Researcher: The target is the endoribonuclease YbeY from Chloroflexota.

Target sequence: MSYIVDVQSTRRYPLPFARAVAAAANEAMTFESVSNGAAVTLLLTDEEYIRELNRQFRDEDYSTDVLSFPAGEPMPGDENLLEYLGDIAISVPIAERQAAGKGHDTVSELQLLAVHGILHLLGYDHLDPAEKKTMWEKQALILKKLGIGEIQPTEDNHDE

Starting minibinder: MESDSRGFFMAKAELVSPNILRVSMMDNYERSTVEIEVDARDKTPEEVAQIVYDRVYDVVKRDEGASEDAIENAAYRAYIYAYRALRRREQ

The two are predicted to dock like this:
């Protein structure tokens, strides 16, 4: 089983951050039975970069913890194209503050946000209560497989 | 898998008019927006996506630090975004 998980950054962050995020993305994709060879890009970044993404491409002028930009659903007849899920941006400073507020380490929060972003790329949503319940149940199961099943999501997330 | 790889964040591909596809990216390092507009008139999704690929390839190649693999990765991701945006129009 292999996925192509490319972790990029807009500045230097501790090496364990990228490794943990890649592991979380791999686990989420495995848990959801994503096709072998599928690819995703995750960007570790700061508040200003993610705010600019919001402003430029979501018409919203504020920073957030995670944004997902799907590449779109595969189309019939495209079997020779790479199955590319899309791009995810995660704000490390916001993750640090959220982890501190919840009483756990930053690495665990980054893994939670990576899982959340992957589920969004796969089409899960939390705009209504039924969809929210389904997405959060899957998220909790994936976090459990990562050994961080006690970690709770941040509830008032506007940017997805 | 890299902790601080250079590249571009692919934000979206959209038709900004009936025949103009725009692919938008942000540079991970300079934080500037890069927009590529391609006239899609009388072209297949594959033809437009190839034009996007070639344009993004050239943009990323100008970055002295980018490896050939990184250049091709960014260009191919842009190809996928462009291709799917146009396939959605055909439905």
């Amino acid at each position: 089983m292999s996925y192509i998980v490319d972790v990029q950054s807009t500045r230097r962050y501790p090496l364990p951050f990228a490794r943990a995020v890649a592991a979380a993305a791999n686990e989420a994709m495995t848990f959801e039975s994503v096709s072998n060879g599928a690819a995703v890009t995750l960007l570790l970044t700061d508040e200003e970069y993610i705010r600019e993404l919001n402003r430029q491409f979501r018409d919203e002028d504020y920073s957030t913890d995670v944004l997902s930009f799907p590449a779109g659903e595969p189309m019939p007849g495209d079997e020779n194209l790479l199955e590319y899920l899309g791009d995810i941006a995660i704000s490390v400073p916001i993750a640090e503050r959220q982890a501190a507020g919840k009483g756990h380490d930053t690495v665990s929060e980054l893994q939670l946000l990576a899982v959340h972003g992957i589920l969004h790329l796969l089409g899960y949503d939390h705009l209504d209560p039924a969809e929210k319940k389904t997405m959060w149940e899957k998220q909790a199961l994936i976090l459990k497989k990562l050994g961080i099943g006690e970690i709770q999501p941040t509830e008032d997330n506007h940017d997805e | 898998m890299e902790s601080d790889s250079r590249g571009f964040f692919m934000a979206k591909a959209e038709l900004v008019s009936p025949n103009i596809l725009r692919v938008s990216m942000m540079d991970n390092y300079e934080r500037s927006t890069v927009e590529i507009e391609v006239d899609a008139r009388d072209k297949t999704p594959e033809e437009v996506a190839q034009i996007v690929y070639d344009r993004v390839y050239d943009v990323v190649k100008r970055d002295e630090g980018a490896s050939e693999d990184a250049i091709e990765n960014a260009a191919y991701r842009a190809y996928i975004y462009a291709y799917r945006a146009l396939r959605r129009r055909e439905q």

Modeller: All structures here are predicted, and the binding outcomes are computed from them rather than measured.

Researcher: The first step is S5F/Y81K. Binder S5 grazes the target, while binder Y81 hydrogen-bonds to target F69 and D87 and rests against P70, A71 and Y84. What happens?

Modeller: It is predicted to impair binding severely, so the start remains the reference, our best design so far. K81 forms a salt bridge with target D87, which apparently cannot replace the tyrosine's packing and backbone bonds. F5 finds no steady partner.

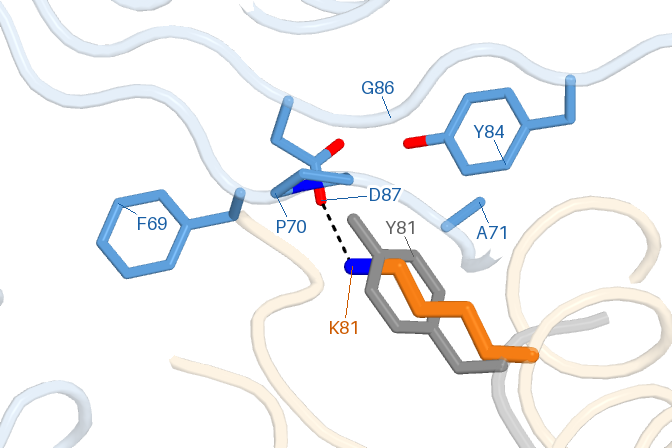
Y81K, with the old side chain gray, the new one orange, and target residues including F69 and D87 blue. The close-ups each come from a single predicted structure, whose polar contacts are dashed; the discussion ignores those that don't recur across predictions.

Researcher: And S3R/Y81L, changing that tyrosine along with binder S3, which has a backbone hydrogen bond to target S9?

Modeller: Again, predicted binding is greatly impaired. R3 loses that bond, and L81 keeps only target A71. Hydrophobicity alone may not suffice at position 81, though neither swap is isolated.

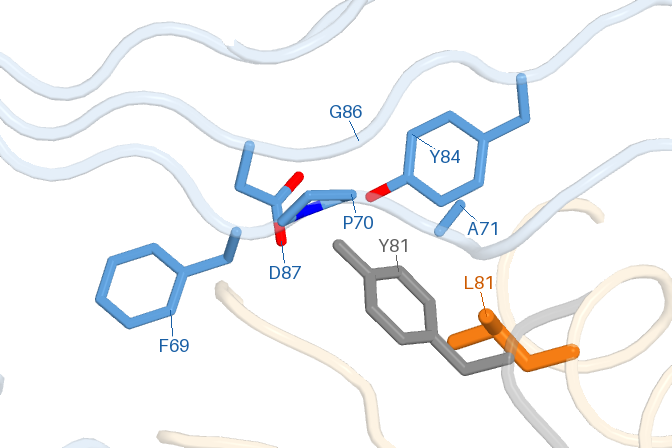
Y81L beside target F69, A71 and D87.

Researcher: Binder F9 nestles among target L43, L53, F69 and I88, and binder M10 makes a backbone bond to target D87. What of F9M/M10E?

Modeller: Expect badly impaired binding. M9 keeps most contacts, but E10 loses the bond, perhaps repelled by the acidic D87.

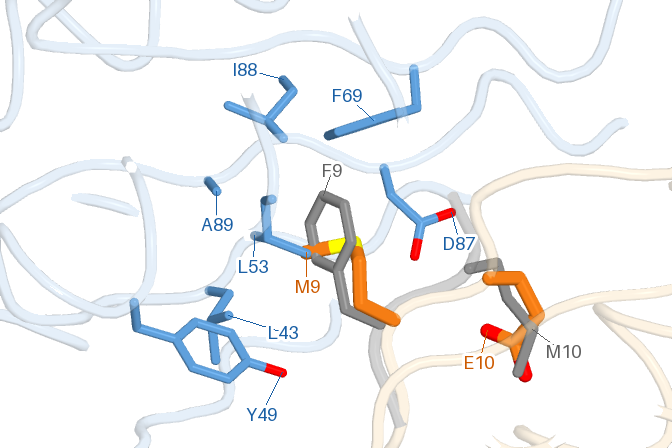
F9M/M10E among target L43, F69 and D87.

Researcher: What about F9M/R31Y? Binder R31 forms a salt bridge with target D46 and leans on Y49.

Modeller: This is predicted to improve binding and becomes the reference. Y31 hydrogen-bonds to target D46 and meets T10, E48 and Y49, while binder M9 trades target L53 for Y49. Broader packing may help, but the credit cannot be divided.

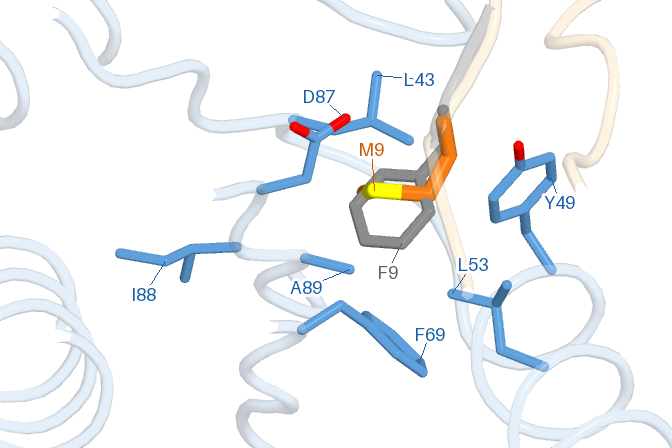
F9M among target L43, Y49, L53 and F69.

Researcher: Next is Y79R/Y83T. Binder Y79 brushes target L81, and binder Y83 has no steady partner in this reference.

Modeller: Predicted binding is essentially unchanged, so neither swap stays. T83 meets target L81, while R79 remains peripheral, suggesting both rings are dispensable.

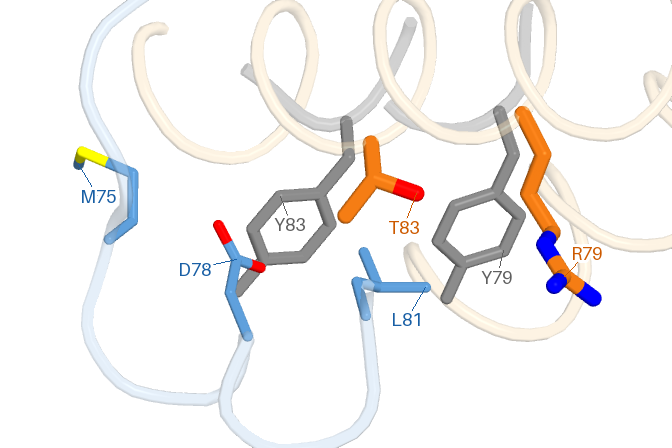
Y79R/Y83T near target M75, D78 and L81.

Researcher: And D4Y/A11P? Binder D4 skims target Q8 and S9, and binder A11 sits against target F57 and F69.

Modeller: The pair is predicted to impair binding sharply. Y4 reaches target R11, but P11 leaves both aromatic rings. Proline lacks an amide hydrogen and probably distorts the strand.

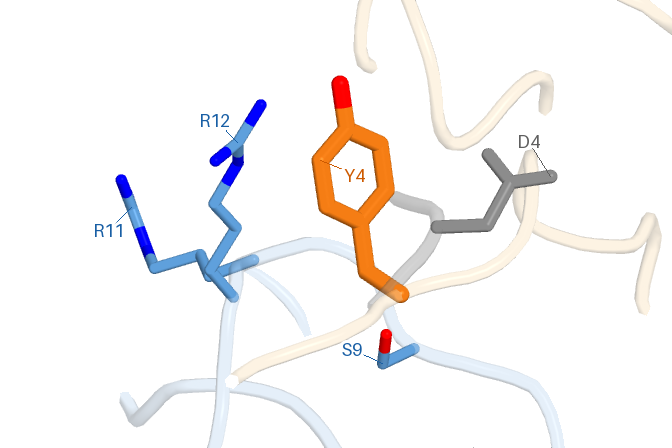
D4Y near target S9, R11 and R12, with the old binder overlaid on the new pose.

Researcher: A11Y/R77Q changes that alanine and binder R77, which lies on target Y84 and pairs with D87.

Modeller: Modelled binding is severely impaired. The binder cannot be placed reliably, so contacts offer no explanation, though tyrosine might overcrowd the alanine's site.

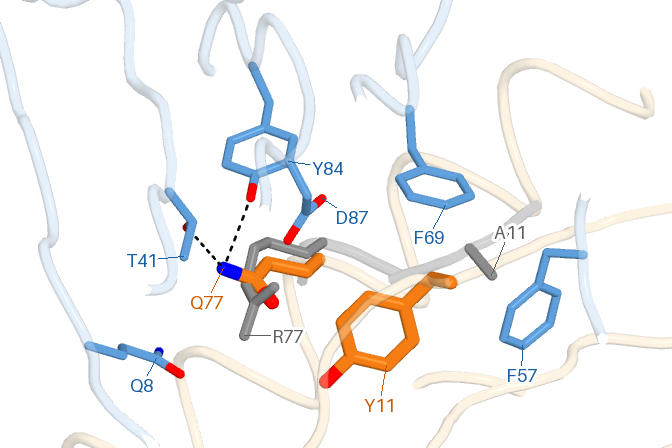
A11Y/R77Q with target F57, F69, Y84 and D87.

Researcher: How about D27P/Y31F? Binder D27 has a backbone bond to target Y49, and binder Y31 hydrogen-bonds to target D46.

Modeller: Predicted binding holds level, and the reference stands. P27 preserves its bond. F31 loses target D46 but lies along E48, Y49 and E52, so the ring may matter more than the hydroxyl.

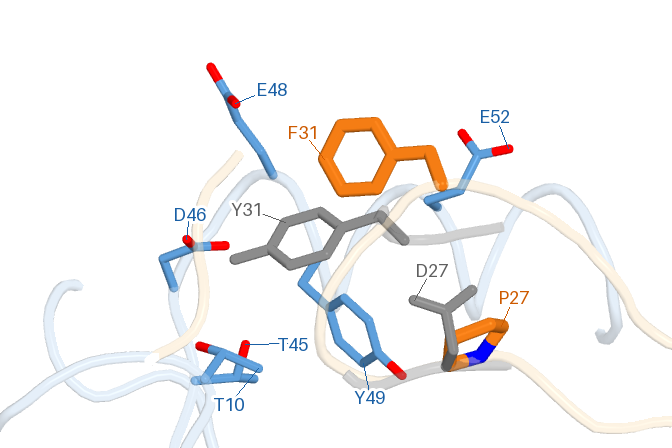
D27P/Y31F beside target D46, E48, Y49 and E52.

Researcher: And A11G/I80V? Binder A11 touches target F57 and F69, and binder I80 touches target Y84.

Modeller: That is predicted to impair binding. V80 keeps its contact, whereas G11 hardly reaches the rings, pointing to the missing methyl or a floppier strand.

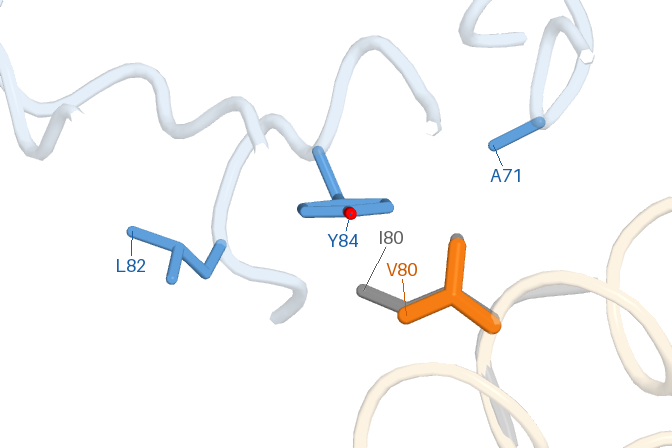
I80V near target A71, L82 and Y84.

Researcher: In R77Q/I80M, both original binder residues touch target Y84, and the arginine pairs with target D87.

Modeller: A large impairment of binding is predicted. Q77 hydrogen-bonds to both partners and M80 adds target L81, but the salt bridge goes and binder A11 loses its packing. The positive charge may be important.

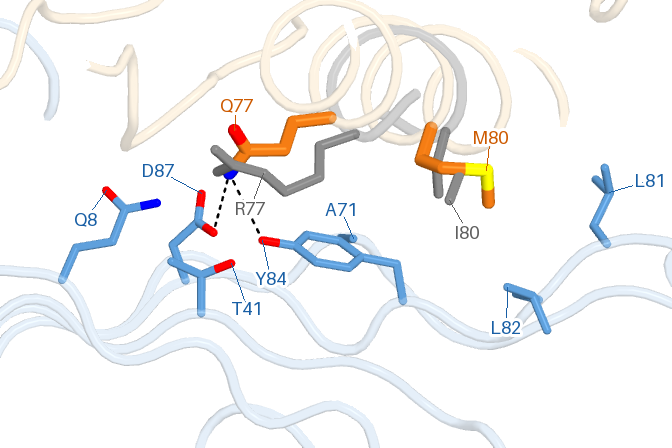
R77Q/I80M beside target L81, Y84 and D87.

Researcher: What does D69E/R84N do? Binder D69 has no stable contact, while binder R84 bonds to the backbone of target G72 and Y84.

Modeller: It leaves computed binding about the same and is not kept. E69 stays unengaged, and N84 bonds to the backbone of target A71 and G72, plausibly an adequate substitute.

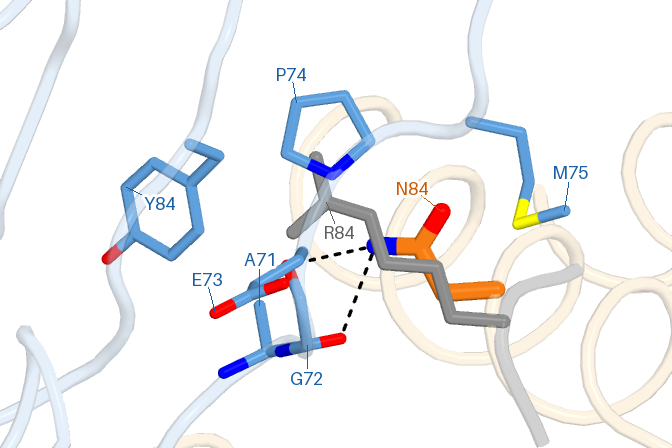
R84N near target A71, G72 and Y84.

Researcher: And M9Q/Y81E? Binder M9 occupies the patch around target L43 and F69, and binder Y81 bonds to the target backbone at F69 and D87.

Modeller: It is predicted to impair binding greatly, and no trustworthy arrangement emerges. Burying a polar group and bringing an acid near target D87 could both be costly.

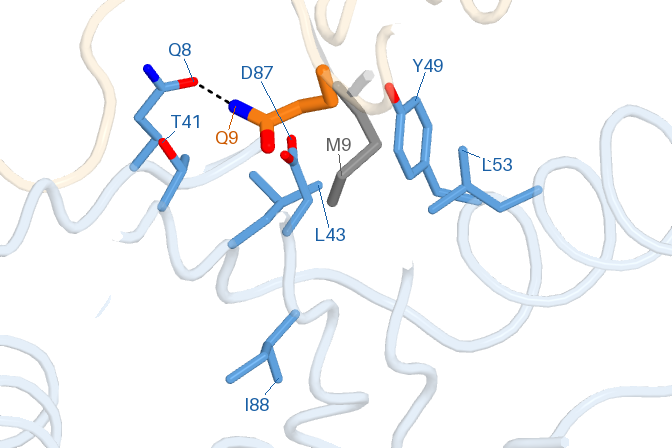
M9Q among target L43, Y49, L53 and I88.

Researcher: Next is M26N/R88Q. Binder M26 spans target Y49, E52, L53, Q56 and F57, while binder R88 only skirts target A71 and G72.

Modeller: Binding is expected to be impaired. N26 retains just target Y49 and L53, and Q88 stays marginal. A short polar side chain probably covers this helix poorly.

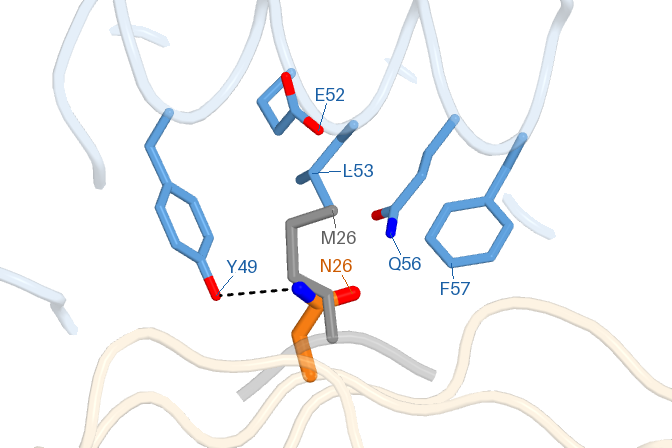
M26N against target Y49, L53 and F57.

Researcher: What about N28L/Y79M? Binder N28 hydrogen-bonds to target Q8 and Y49, and binder Y79 grazes target L81.

Modeller: Predicted binding scarcely moves, so the reference remains. M79 has no steady contact, while L28 rests on target Q8, T10, L43 and Y49, perhaps offsetting the lost bonds.

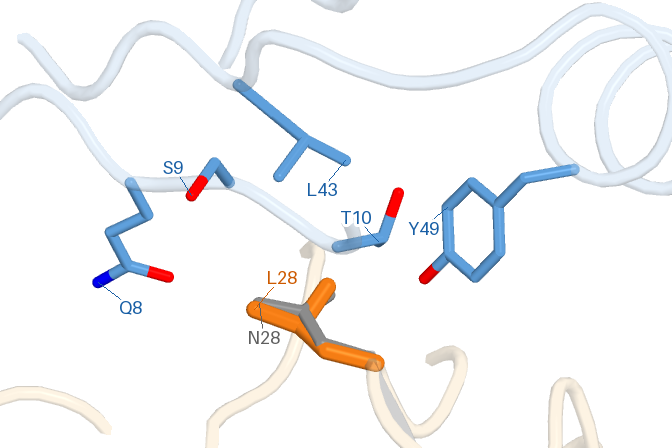
N28L among target Q8, T10, L43 and Y49.

Researcher: G7F/N28S changes the same asparagine and binder G7, which hardly reaches target Q8.

Modeller: Together they are predicted to improve binding, giving a new reference. F7 covers target Q8, T41 and L43, while S28 touches only target Y49. The ring plausibly fills unused surface on the target's strands, though its effect is not isolated.

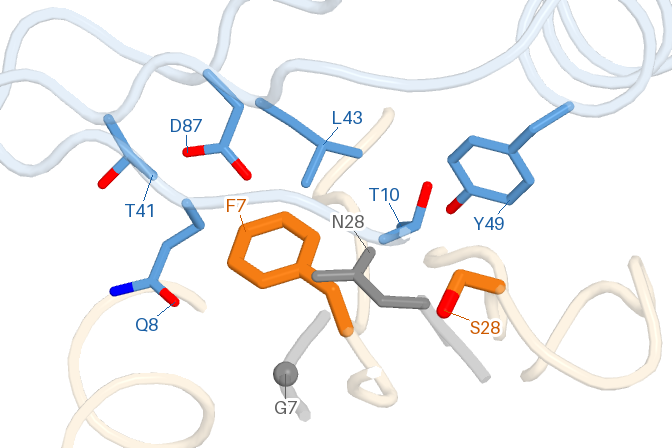
G7F/N28S beside target Q8, T41, L43 and Y49.

Researcher: And M9V/I80V? Binder M9 now contacts target L43, Y49, L53, F69, D87 and A89, and binder I80 contacts target L81 and Y84.

Modeller: Modelled binding is similar, and neither swap is adopted. V9 keeps target Y49, L53 and F69, and V80 keeps both partners. Smaller hydrophobic residues seem tolerable.

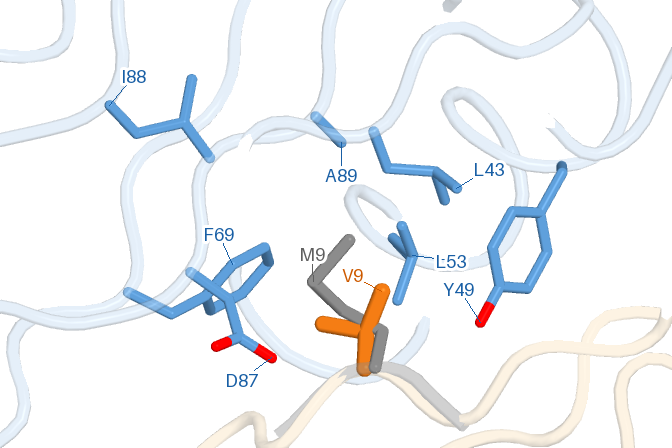
M9V among target Y49, L53 and F69.

Researcher: What of A66V/L86V, where neither binder residue steadily touches the target?

Modeller: No real change in binding is predicted, presumably because neither valine engages it either. The reference stays.

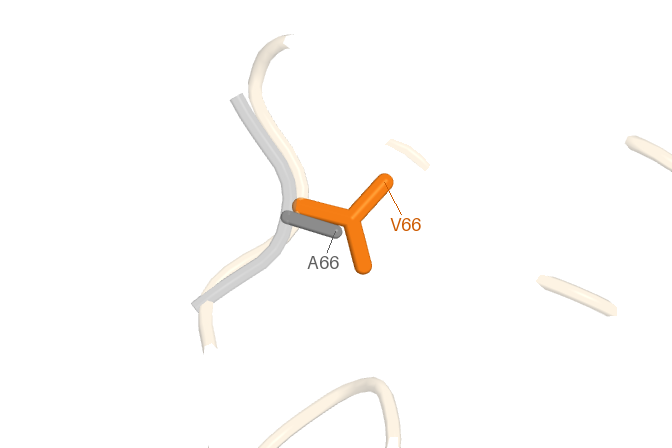
A66V, with no target residue near enough to draw.

Researcher: And S3L/S28L? Binder S3 now rests on target R12, and binder S28 on target Y49.

Modeller: This step is predicted to impair binding heavily. L28 adds target L43, but L3 loses target R12, and binder M10 loses its backbone bond to target D87. Leucine at 28 was tolerated earlier, so position 3 or crowding with binder F7 may be responsible.

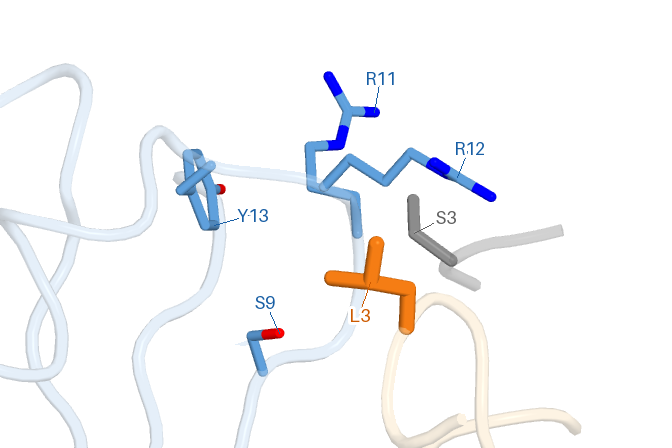
S3L near target S9, R11 and R12.

Researcher: Which design comes out best overall?

Modeller: The one carrying G7F/F9M/N28S/R31Y, which is predicted to bind far better than the start.

Final sequence: MESDSRFFMMAKAELVSPNILRVSMMDSYEYSTVEIEVDARDKTPEEVAQIVYDRVYDVVKRDEGASEDAIENAAYRAYIYAYRALRRREQ

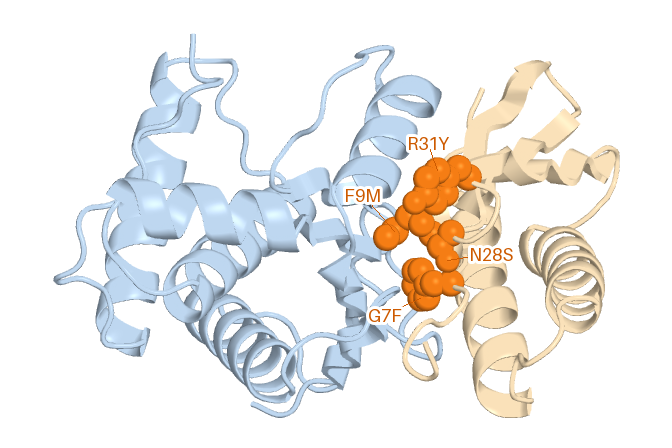
The final complex, with the target pale blue, the binder pale orange and side chains that differ from the start as orange spheres.

Researcher: So what does this target want from a binder?

Modeller: Swaps came in pairs, so individual preferences are inferences. The predictions favor hydrophobic cover over target L43, Y49, L53, F57 and F69. On the binder, that means phenylalanine at 7, methionine or valine at 9, alanine at 11, methionine at 26 and an aromatic ring at 31.

Around target D87 and Y84, they favor binder M10's backbone bond, arginine at 77 for the salt bridge, and tyrosine at 81 to combine packing with hydrogen bonds. Serine at 3 seems worth keeping, whereas binder positions 79, 83 and 84 look more permissive.

They argue against acids near target D87, polar residues at binder positions 9 and 26, and glycine, proline or a bulky ring at 11.